User: The target is a dinitrogenase iron-molybdenum cofactor biosynthesis domain-containing protein, possibly just one domain of it.

Target sequence: MKIAVTAAGNDLDSQVDPRFGRCQQFIIIDSETNDIQVLKNPNAGLSGGAGVQTAQLLADKKIDVVLTGNVGPNAIRTLNAAGIKVYTGIQGTVGDSVNMFKEGKLTEASQPTVDSHFGMGRGGRGRNNKF

Starting nanobody: QVQLQESGGGLVQAGGSLRLSCAVSGSFDSIDTMDWYRQAPGKQRELVASLTYDGTTKYADSVKGRFTITRDNAKNTVYLQMNSLKPEDTAVYYCHALIGLDPGSPLYKPYWGQGTQVTVSS

Predicted starting complex, target first:
């Protein structure tokens, strides 16, 4: 399966980017081969609709799973409609997040973890990873 | 297909200088980022310097002001000029590149060199 993680850098030691629609890139891991690719996010600079456009990009790249910090309601609906499973509240390194997913330690999300105006949300907090 | 070849490592006295080179060869469309990492015995690999295609650079705090990353786009080669070397800089230095194989695709693949040893004696 193909796992996409929102990333602040280009490798598995990079920090998870807490934002879905406006992250700079995704690190894509093939869980069967452990091959890695980096998908640059052309939607990072959009004034609006970044979450939905980014969800469509991942659907076009046949992503099975997304690991990220926060995701809005329209983006999560778009991901779910494409058959993409979403895991939110992810912190720490990209590599650690993939390991936790493979070990079944993450819970799939069906709702947004942050509102559209960046309120006092609690999403994306709490993991004591070695970032 | 795509290969990264490092050179310029070796033994140097503290306070000395070395210049590392890494050439990218093979069949590819573009290079997004070229980096240097290092790994000392018993430590985790760390980013030393990064150079993105748009000219943006990043440096580890421990090397700022002493190390300079530059690129020759015509040769697809990145350089790490290492000045004022310290024993703490002793490590295997790895070249890393993020390379696009297909025109117009936002997908890039990471490639690593085999590493070159840098040893700084006191």
């Amino acid at each position: 399966m193909k796992i996409a993680v929102t990333a602040a850098g280009n490798d598995l030691d990079s920090q998870v980017d807490p934002r879905f629609g406006r992250c700079q890139q995704f690190i894509i891991i093939d869980s069967e081969t452990n091959d890695i690719q980096v998908l640059k996010n052309p939607n990072a600079g959009l004034s609006g609709g970044a979450g939905v456009q980014t969800a469509q990009l991942l659907a076009d790249k046949k992503i099975d799973v997304v690991l990220t910090g926060n995701v809005g309601p329209n983006a999560i609906r778009t991901l779910n409609a494409a058959g993409i499973k979403v895991y939110t509240g992810i912190q720490g390194t990209v590599g650690d997040s993939v390991n936790m997913f493979k070990e079944g330690k993450l819970t799939e999300a069906s709702q947004p973890t942050v509102d559209s105006h960046f309120g006092m949300g609690r999403g994306g907090r709490g993991r004591n990873n070695k970032f | 297909q795509v290969q990264l070849q490092e050179s310029g490592g070796g033994l140097v006295q503290a306070g000395g200088s070395l210049r590392l080179s890494c050439a990218v060869s093979g069949s590819f469309d573009s290079i997004d980022t070229m980096d240097w990492y290092r790994q000392a015995p018993g430590k985790q690999r760390e980013l030393v310097a990064s150079l993105t295609y748009d000219g943006t650079t990043k440096y580890a705090d421990s090397v700022k002001g002493r190390f300079t990353i530059t690129r020759d786009n015509a040769k697809n080669t990145v350089y790490l000029q290492m000045n004022s070397l310290k024993p703490e800089d002793t490590a295997v230095y790895y070249c890393h590149a993020l390379i696009g194989l297909d025109p117009g695709s936002p997908l890039y693949k990471p490639y690593w060199g085999q590493g070159t040893q840098v040893t700084v004696s006191s």

Where is the site?

Advisor: It spans the target's strand residues Ile28 and Ile36 through Lys40, loop residues Asn10, Asp11 and Asp13, and helical Lys61. The nanobody lays its CDR3 loop along the strand. Numbering is sequential along each chain, not by an antibody scheme. However plausible, all structures and binding effects here are computed, not measured. Each design is compared with the reference, the best so far, initially the starting nanobody.

User: What do Leu107Arg and Tyr108Met do?

Advisor: In CDR3, Leu107 rests against target Gln37 and Leu39, while Tyr108 pairs its backbone with target Val38 and leans on Lys40. The design ranks far worse. It has no reliable pose; charge may suit the Leu39 surface poorly, though either replacement could be responsible.

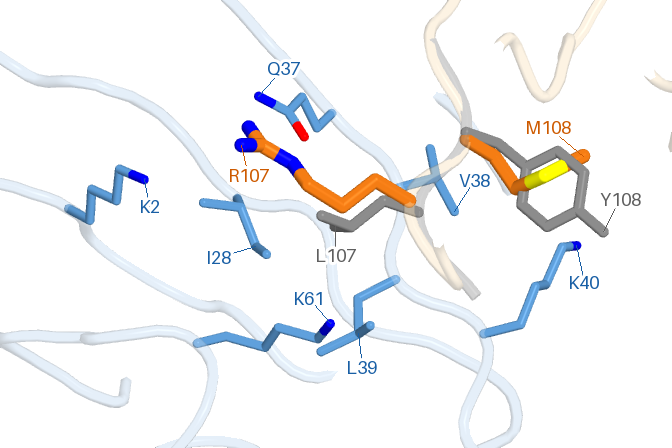
Leu107Arg and Tyr108Met are overlaid on the reference pose near target Gln37 through Lys40, with old side chains gray, new ones orange and target residues blue. Only one of the repeated predictions is pictured each time, with dashes for its possible hydrogen bonds; a bond that most other predictions lack is treated as absent in the text.

User: What about Pro106Asp, Tyr108Leu, Lys109Asn and Pro110Gln?

Advisor: This CDR3 stretch follows the target strand: Pro106 touches Leu39 and shares a backbone hydrogen bond with Lys40, Tyr108 pairs with Val38, Lys109 meets Gln37, and Pro110 meets Ile36. Predicted affinity decreases sharply. The nanobody's placement becomes uncertain, and no single replacement can be blamed.

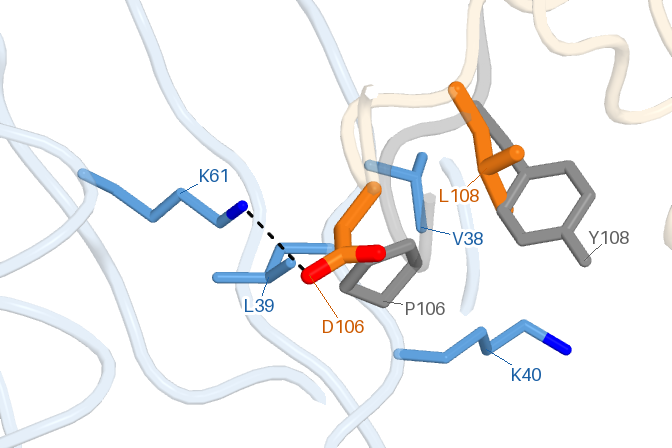
Pro106Asp and Tyr108Leu appear beside target Val38, Leu39, Lys40 and Lys61.

User: And Thr33Glu with Leu98Ser?

Advisor: Thr33 in CDR1 grazes target Asn10, and Leu98 in CDR3 lies against Asn10 and Val38. The modelled interface deteriorates severely. No dependable pose remains, perhaps because small, polar serine cannot cover Val38 as leucine does.

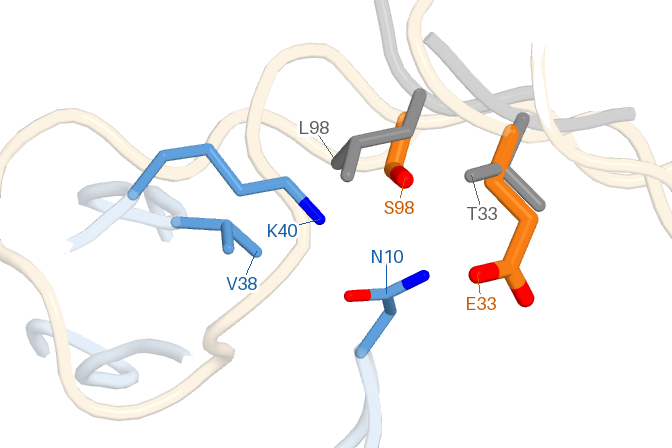
Thr33Glu and Leu98Ser are superimposed on the reference pose by target Asn10, Val38 and Lys40.

User: How do His96Arg and Leu107Val fare?

Advisor: His96 in CDR3 has no lasting target contact; Leu107 touches target Gln37 and Leu39. This design ranks better and becomes the reference. Arg96 hydrogen-bonds to the backbone and side chain of target Asn10, while Val107 keeps only Gln37. Arginine's reach and hydrogen-bond donors probably explain the gain, although its effect is not isolated.

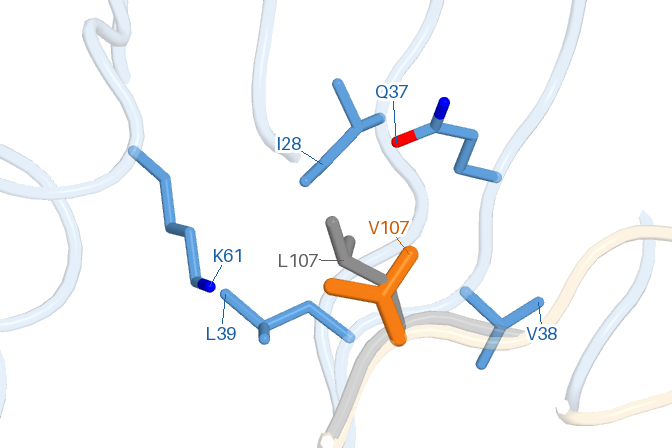
Leu107Val is shown with target Gln37, Leu39 and Lys61.

User: What happens with Asp32Pro and Pro110Gly?

Advisor: Asp32 in CDR1 forms a salt bridge with target Lys40, and Pro110 sits against target Ile36. There is a large decrease in predicted affinity, with no trustworthy pose. Proline cannot supply the negative charge and glycine has no side chain to offer Ile36, so either loss may matter.

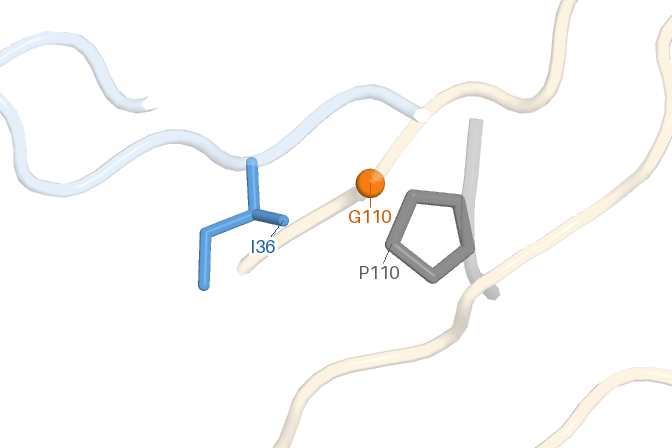
Pro110Gly is drawn next to target Ile36.

User: What of Thr33Ile and Leu98Ile?

Advisor: Thr33 brushes target Asn10, while Leu98 covers Asn10 and Val38. The pair ranks far worse and leaves the pose unresolved. Isoleucine is as hydrophobic as leucine but branches nearer the backbone, so shape may matter at binder position 98.

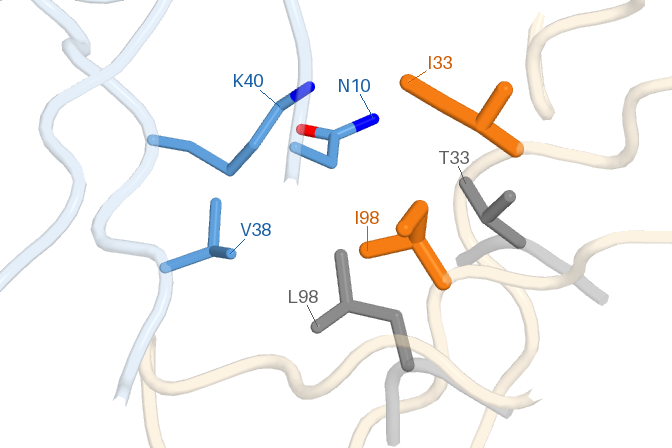
Thr33Ile and Leu98Ile appear with target Asn10, Val38 and Lys40.

User: And Tyr53Ser with Tyr108Leu?

Advisor: Tyr53 in CDR2 makes no persistent contact; Tyr108 bonds to the backbone of target Val38 and touches Lys40. The modelled interface improves, and both replacements carry forward. Leu108 keeps those contacts and also nestles against Val38, which may be the benefit, as both are aliphatic. Elsewhere, Val107 reaches target Lys61, and Arg96 loses its bond to the Asn10 side chain.

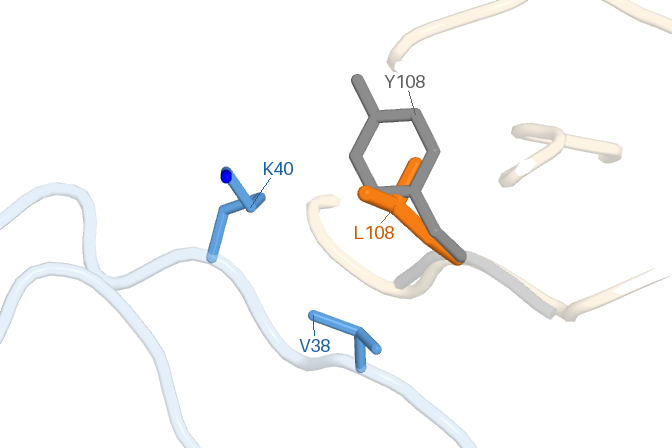
Tyr108Leu is shown beside target Val38 and Lys40.

User: What follows from Arg96Asn, Leu98Thr, Pro106Trp and Pro110Glu?

Advisor: Arg96 bonds to the target's Asn10 backbone, Leu98 touches Asn10 and Val38, Pro106 engages Leu39 and Lys40, and Pro110 meets Ile36. Predicted affinity decreases steeply. No convincing pose emerges. Shorter side chains at 96 and 98 might fall short of their partners, but the causes cannot be separated.

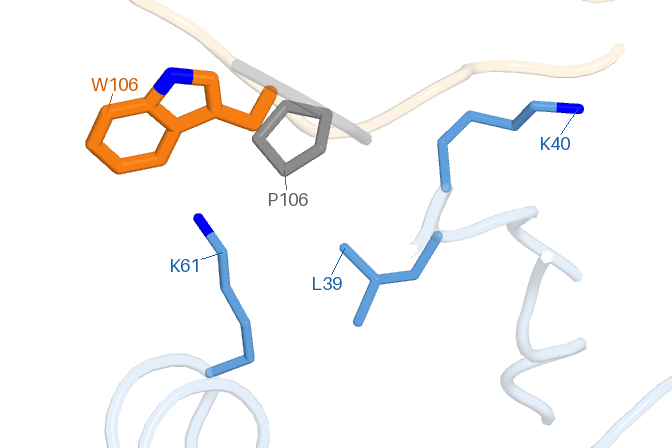
Pro106Trp is laid onto the reference pose near target Leu39, Lys40 and Lys61.

User: How about Leu108Asp and Pro110Tyr?

Advisor: Leu108 pairs with target Val38 and rests on it and Lys40; Pro110 touches target Ile36. The design ranks far worse, without a settled pose. Aspartate may be unwelcome beside nonpolar Val38, or tyrosine may fit poorly at Ile36.

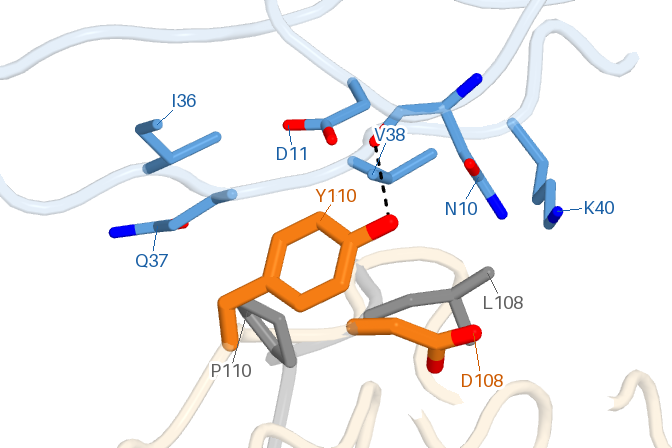
Leu108Asp and Pro110Tyr appear among target Asn10, Ile36, Val38 and Lys40.

User: What do Val107Leu and Lys109Asn change?

Advisor: Val107 contacts target Gln37 and Lys61, while Lys109 now only skims Gln37. Predicted affinity increases, making this the reference. The restored Leu107 trades Lys61 for Leu39, and Asn109 hydrogen-bonds to Gln37. Both the hydrophobic contact and the pairing of amides could contribute.

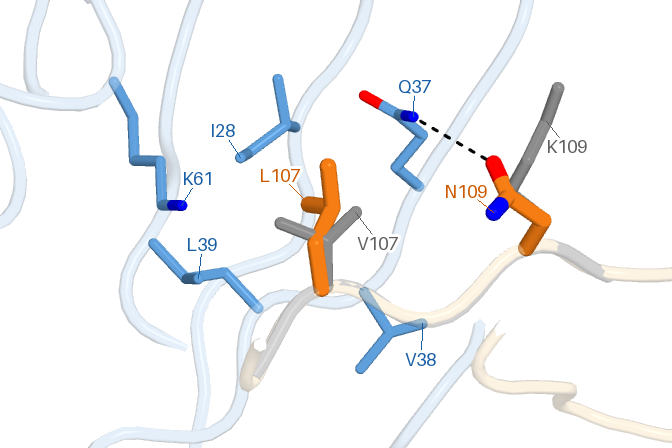
Val107Leu and Lys109Asn are drawn with target Gln37, Leu39 and Lys61.

User: And Leu108Glu with Pro110Tyr?

Advisor: Leu108 still lies against target Val38 and Lys40, and Pro110 against Ile36. The modelled interface deteriorates greatly. Glu108 keeps the Val38 backbone bond and gains a salt bridge with Lys40, while Tyr110 and Thr33 hydrogen-bond to target Asn10. However, packing against Val38 and Ile36 disappears, as does Arg96's bond to the Asn10 backbone. These losses seem to outweigh the new polar contacts.

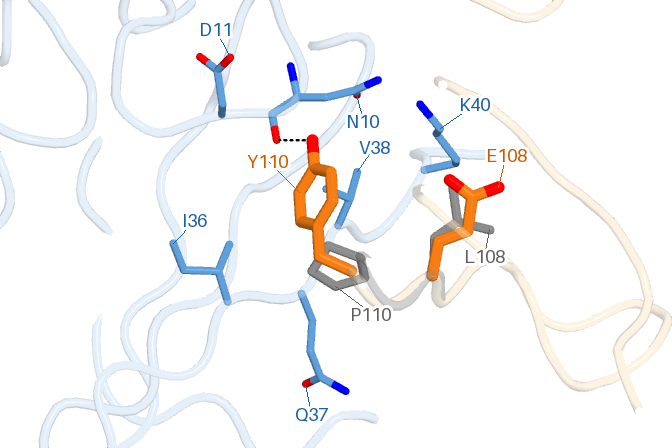
Leu108Glu and Pro110Tyr are shown near target Asn10, Ile36, Val38 and Lys40.

User: What about Asp29Phe and Gly100Lys?

Advisor: Neither Asp29 in CDR1 nor Gly100 in CDR3 touches the target consistently. This design ranks worse. The new residues make no stable contacts either, so contacts do not explain the result.

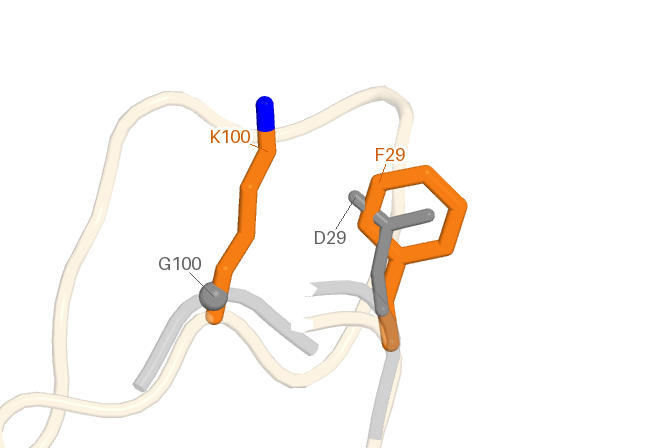
Asp29Phe and Gly100Lys appear with no target residue close enough to draw.

User: How do Thr33Ile, Gly100Lys, Pro106Asp and Pro110Met compare?

Advisor: Thr33 grazes target Asn10, and Gly100 has no regular partner. Pro106 touches target Leu39 and Lys40, bonding to the latter's backbone, and Pro110 meets Ile36. The modelled interface improves, and the reference takes all four.

Asp106 keeps Leu39 and exchanges Lys40 for a salt bridge with target Lys61. Met110 rests on Ile36 and adds a backbone hydrogen bond to it, plausibly using the amide hydrogen that proline lacks. Arg96 regains the Asn10 side chain, while Leu108 loses its packing. Ile33 and Lys100 add no contacts, so Asp106 and Met110 are the likelier contributors, though neither is isolated.

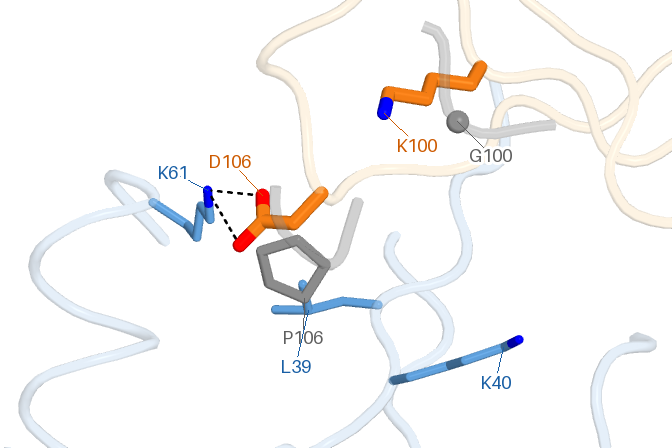
Pro106Asp and Gly100Lys are drawn with target Leu39, Lys40 and Lys61.

User: What happens with Arg96His and Asp102Arg?

Advisor: Arg96 bonds to the backbone and side chain of target Asn10; Asp102 in CDR3 has no sustained contact. Predicted affinity decreases markedly. His96 only brushes target Asn10 and Asp11, and Arg102 finds no partner. This supports a role for arginine's reach at 96, although the charge reversal at 102 could also cost something.

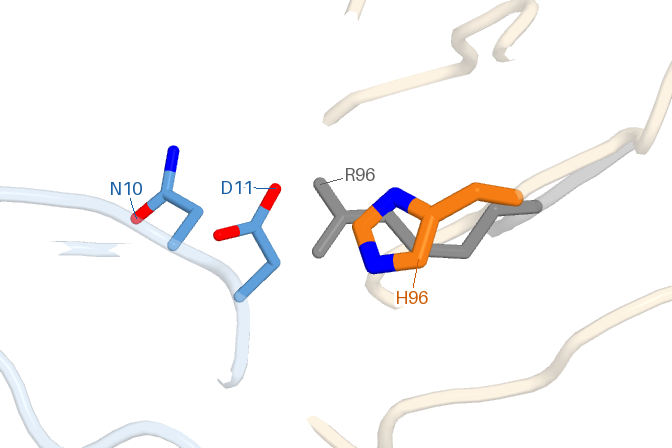
Arg96His is shown beside target Asn10 and Asp11.

User: And Arg96Leu with Met110Phe?

Advisor: Arg96 holds target Asn10, and Met110 engages target Ile36 through backbone and side chain. The result ranks far worse, with no credible placement. Leucine's side chain cannot hydrogen-bond, and a rigid ring may suit Ile36 less than flexible methionine does.

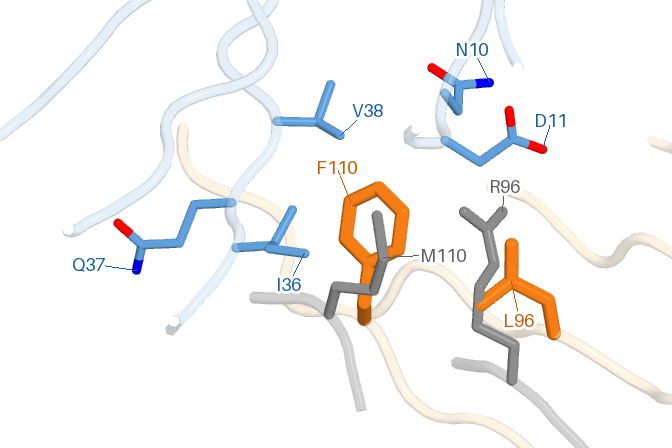
Arg96Leu and Met110Phe are overlaid on the reference pose near target Asn10, Asp11 and Ile36.

User: What do Leu98Ile and Leu107Arg do?

Advisor: Leu98 lies against target Asn10 and Val38, and Leu107 against Gln37 and Leu39. The modelled interface deteriorates badly, leaving the pose uncertain. Each replacement also occurs in an earlier design that ranks far worse, suggesting that shape at 98 and nonpolar character at 107 matter, though neither changes alone.

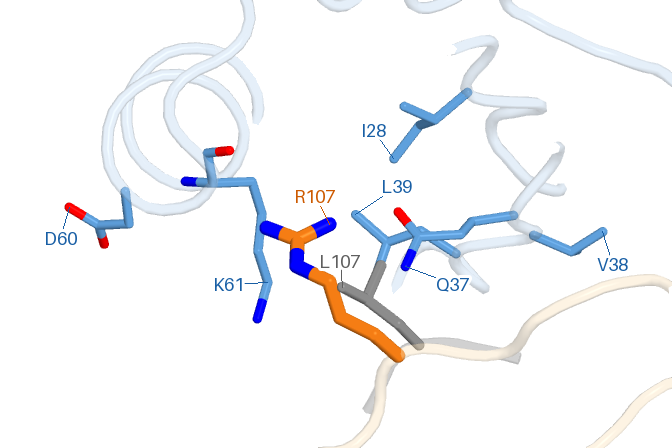
Leu107Arg is superimposed on the reference pose by target Gln37, Leu39 and Lys61.

User: Which design ranks best overall?

Advisor: The one made by Thr33Ile, Gly100Lys, Pro106Asp and Pro110Met, which inherits His96Arg, Tyr53Ser, Tyr108Leu and Lys109Asn. It ranks far better than the start, and its interface is confidently predicted.

Final nanobody: QVQLQESGGGLVQAGGSLRLSCAVSGSFDSIDIMDWYRQAPGKQRELVASLTSDGTTKYADSVKGRFTITRDNAKNTVYLQMNSLKPEDTAVYYCRALIKLDPGSDLLNMYWGQGTQVTVSS

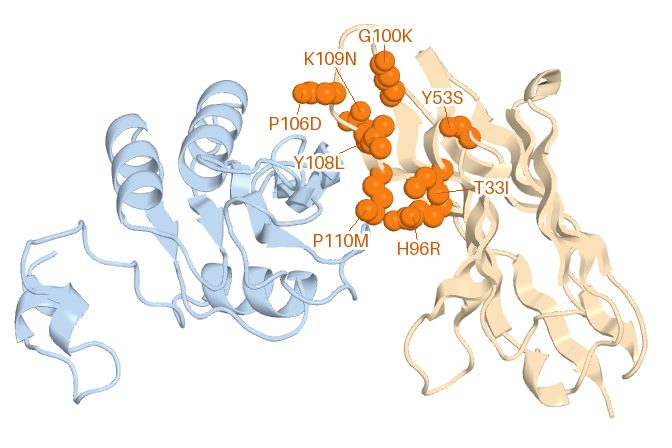
The whole final complex shows the target in pale blue, the binder in pale orange, and side chains differing from the start as orange spheres.

User: What does this target want from a binder?

Advisor: The predictions favor a CDR3 that pairs its backbone with the target strand, binder position 108 with Val38 and 110 with Ile36, carrying nonpolar leucine and methionine respectively. They also favor leucine at 98 against target Asn10 and Val38, and an aliphatic residue at 107, where leucine reaches both Gln37 and Leu39.

Around that core they favor matched polar groups: binder Arg96 with Asn10, framework Tyr37 with Asp11, Asn109 with Gln37, and Asp106 with Lys61. Binder Asp32's initial salt bridge is not among the final contacts.

They disfavor shorter side chains at 96, polar or beta-branched residues at 98, arginine at 107, acids at 108, and glycine, aromatics or polar side chains at 110. Because every design combines replacements, these individual preferences remain inferences.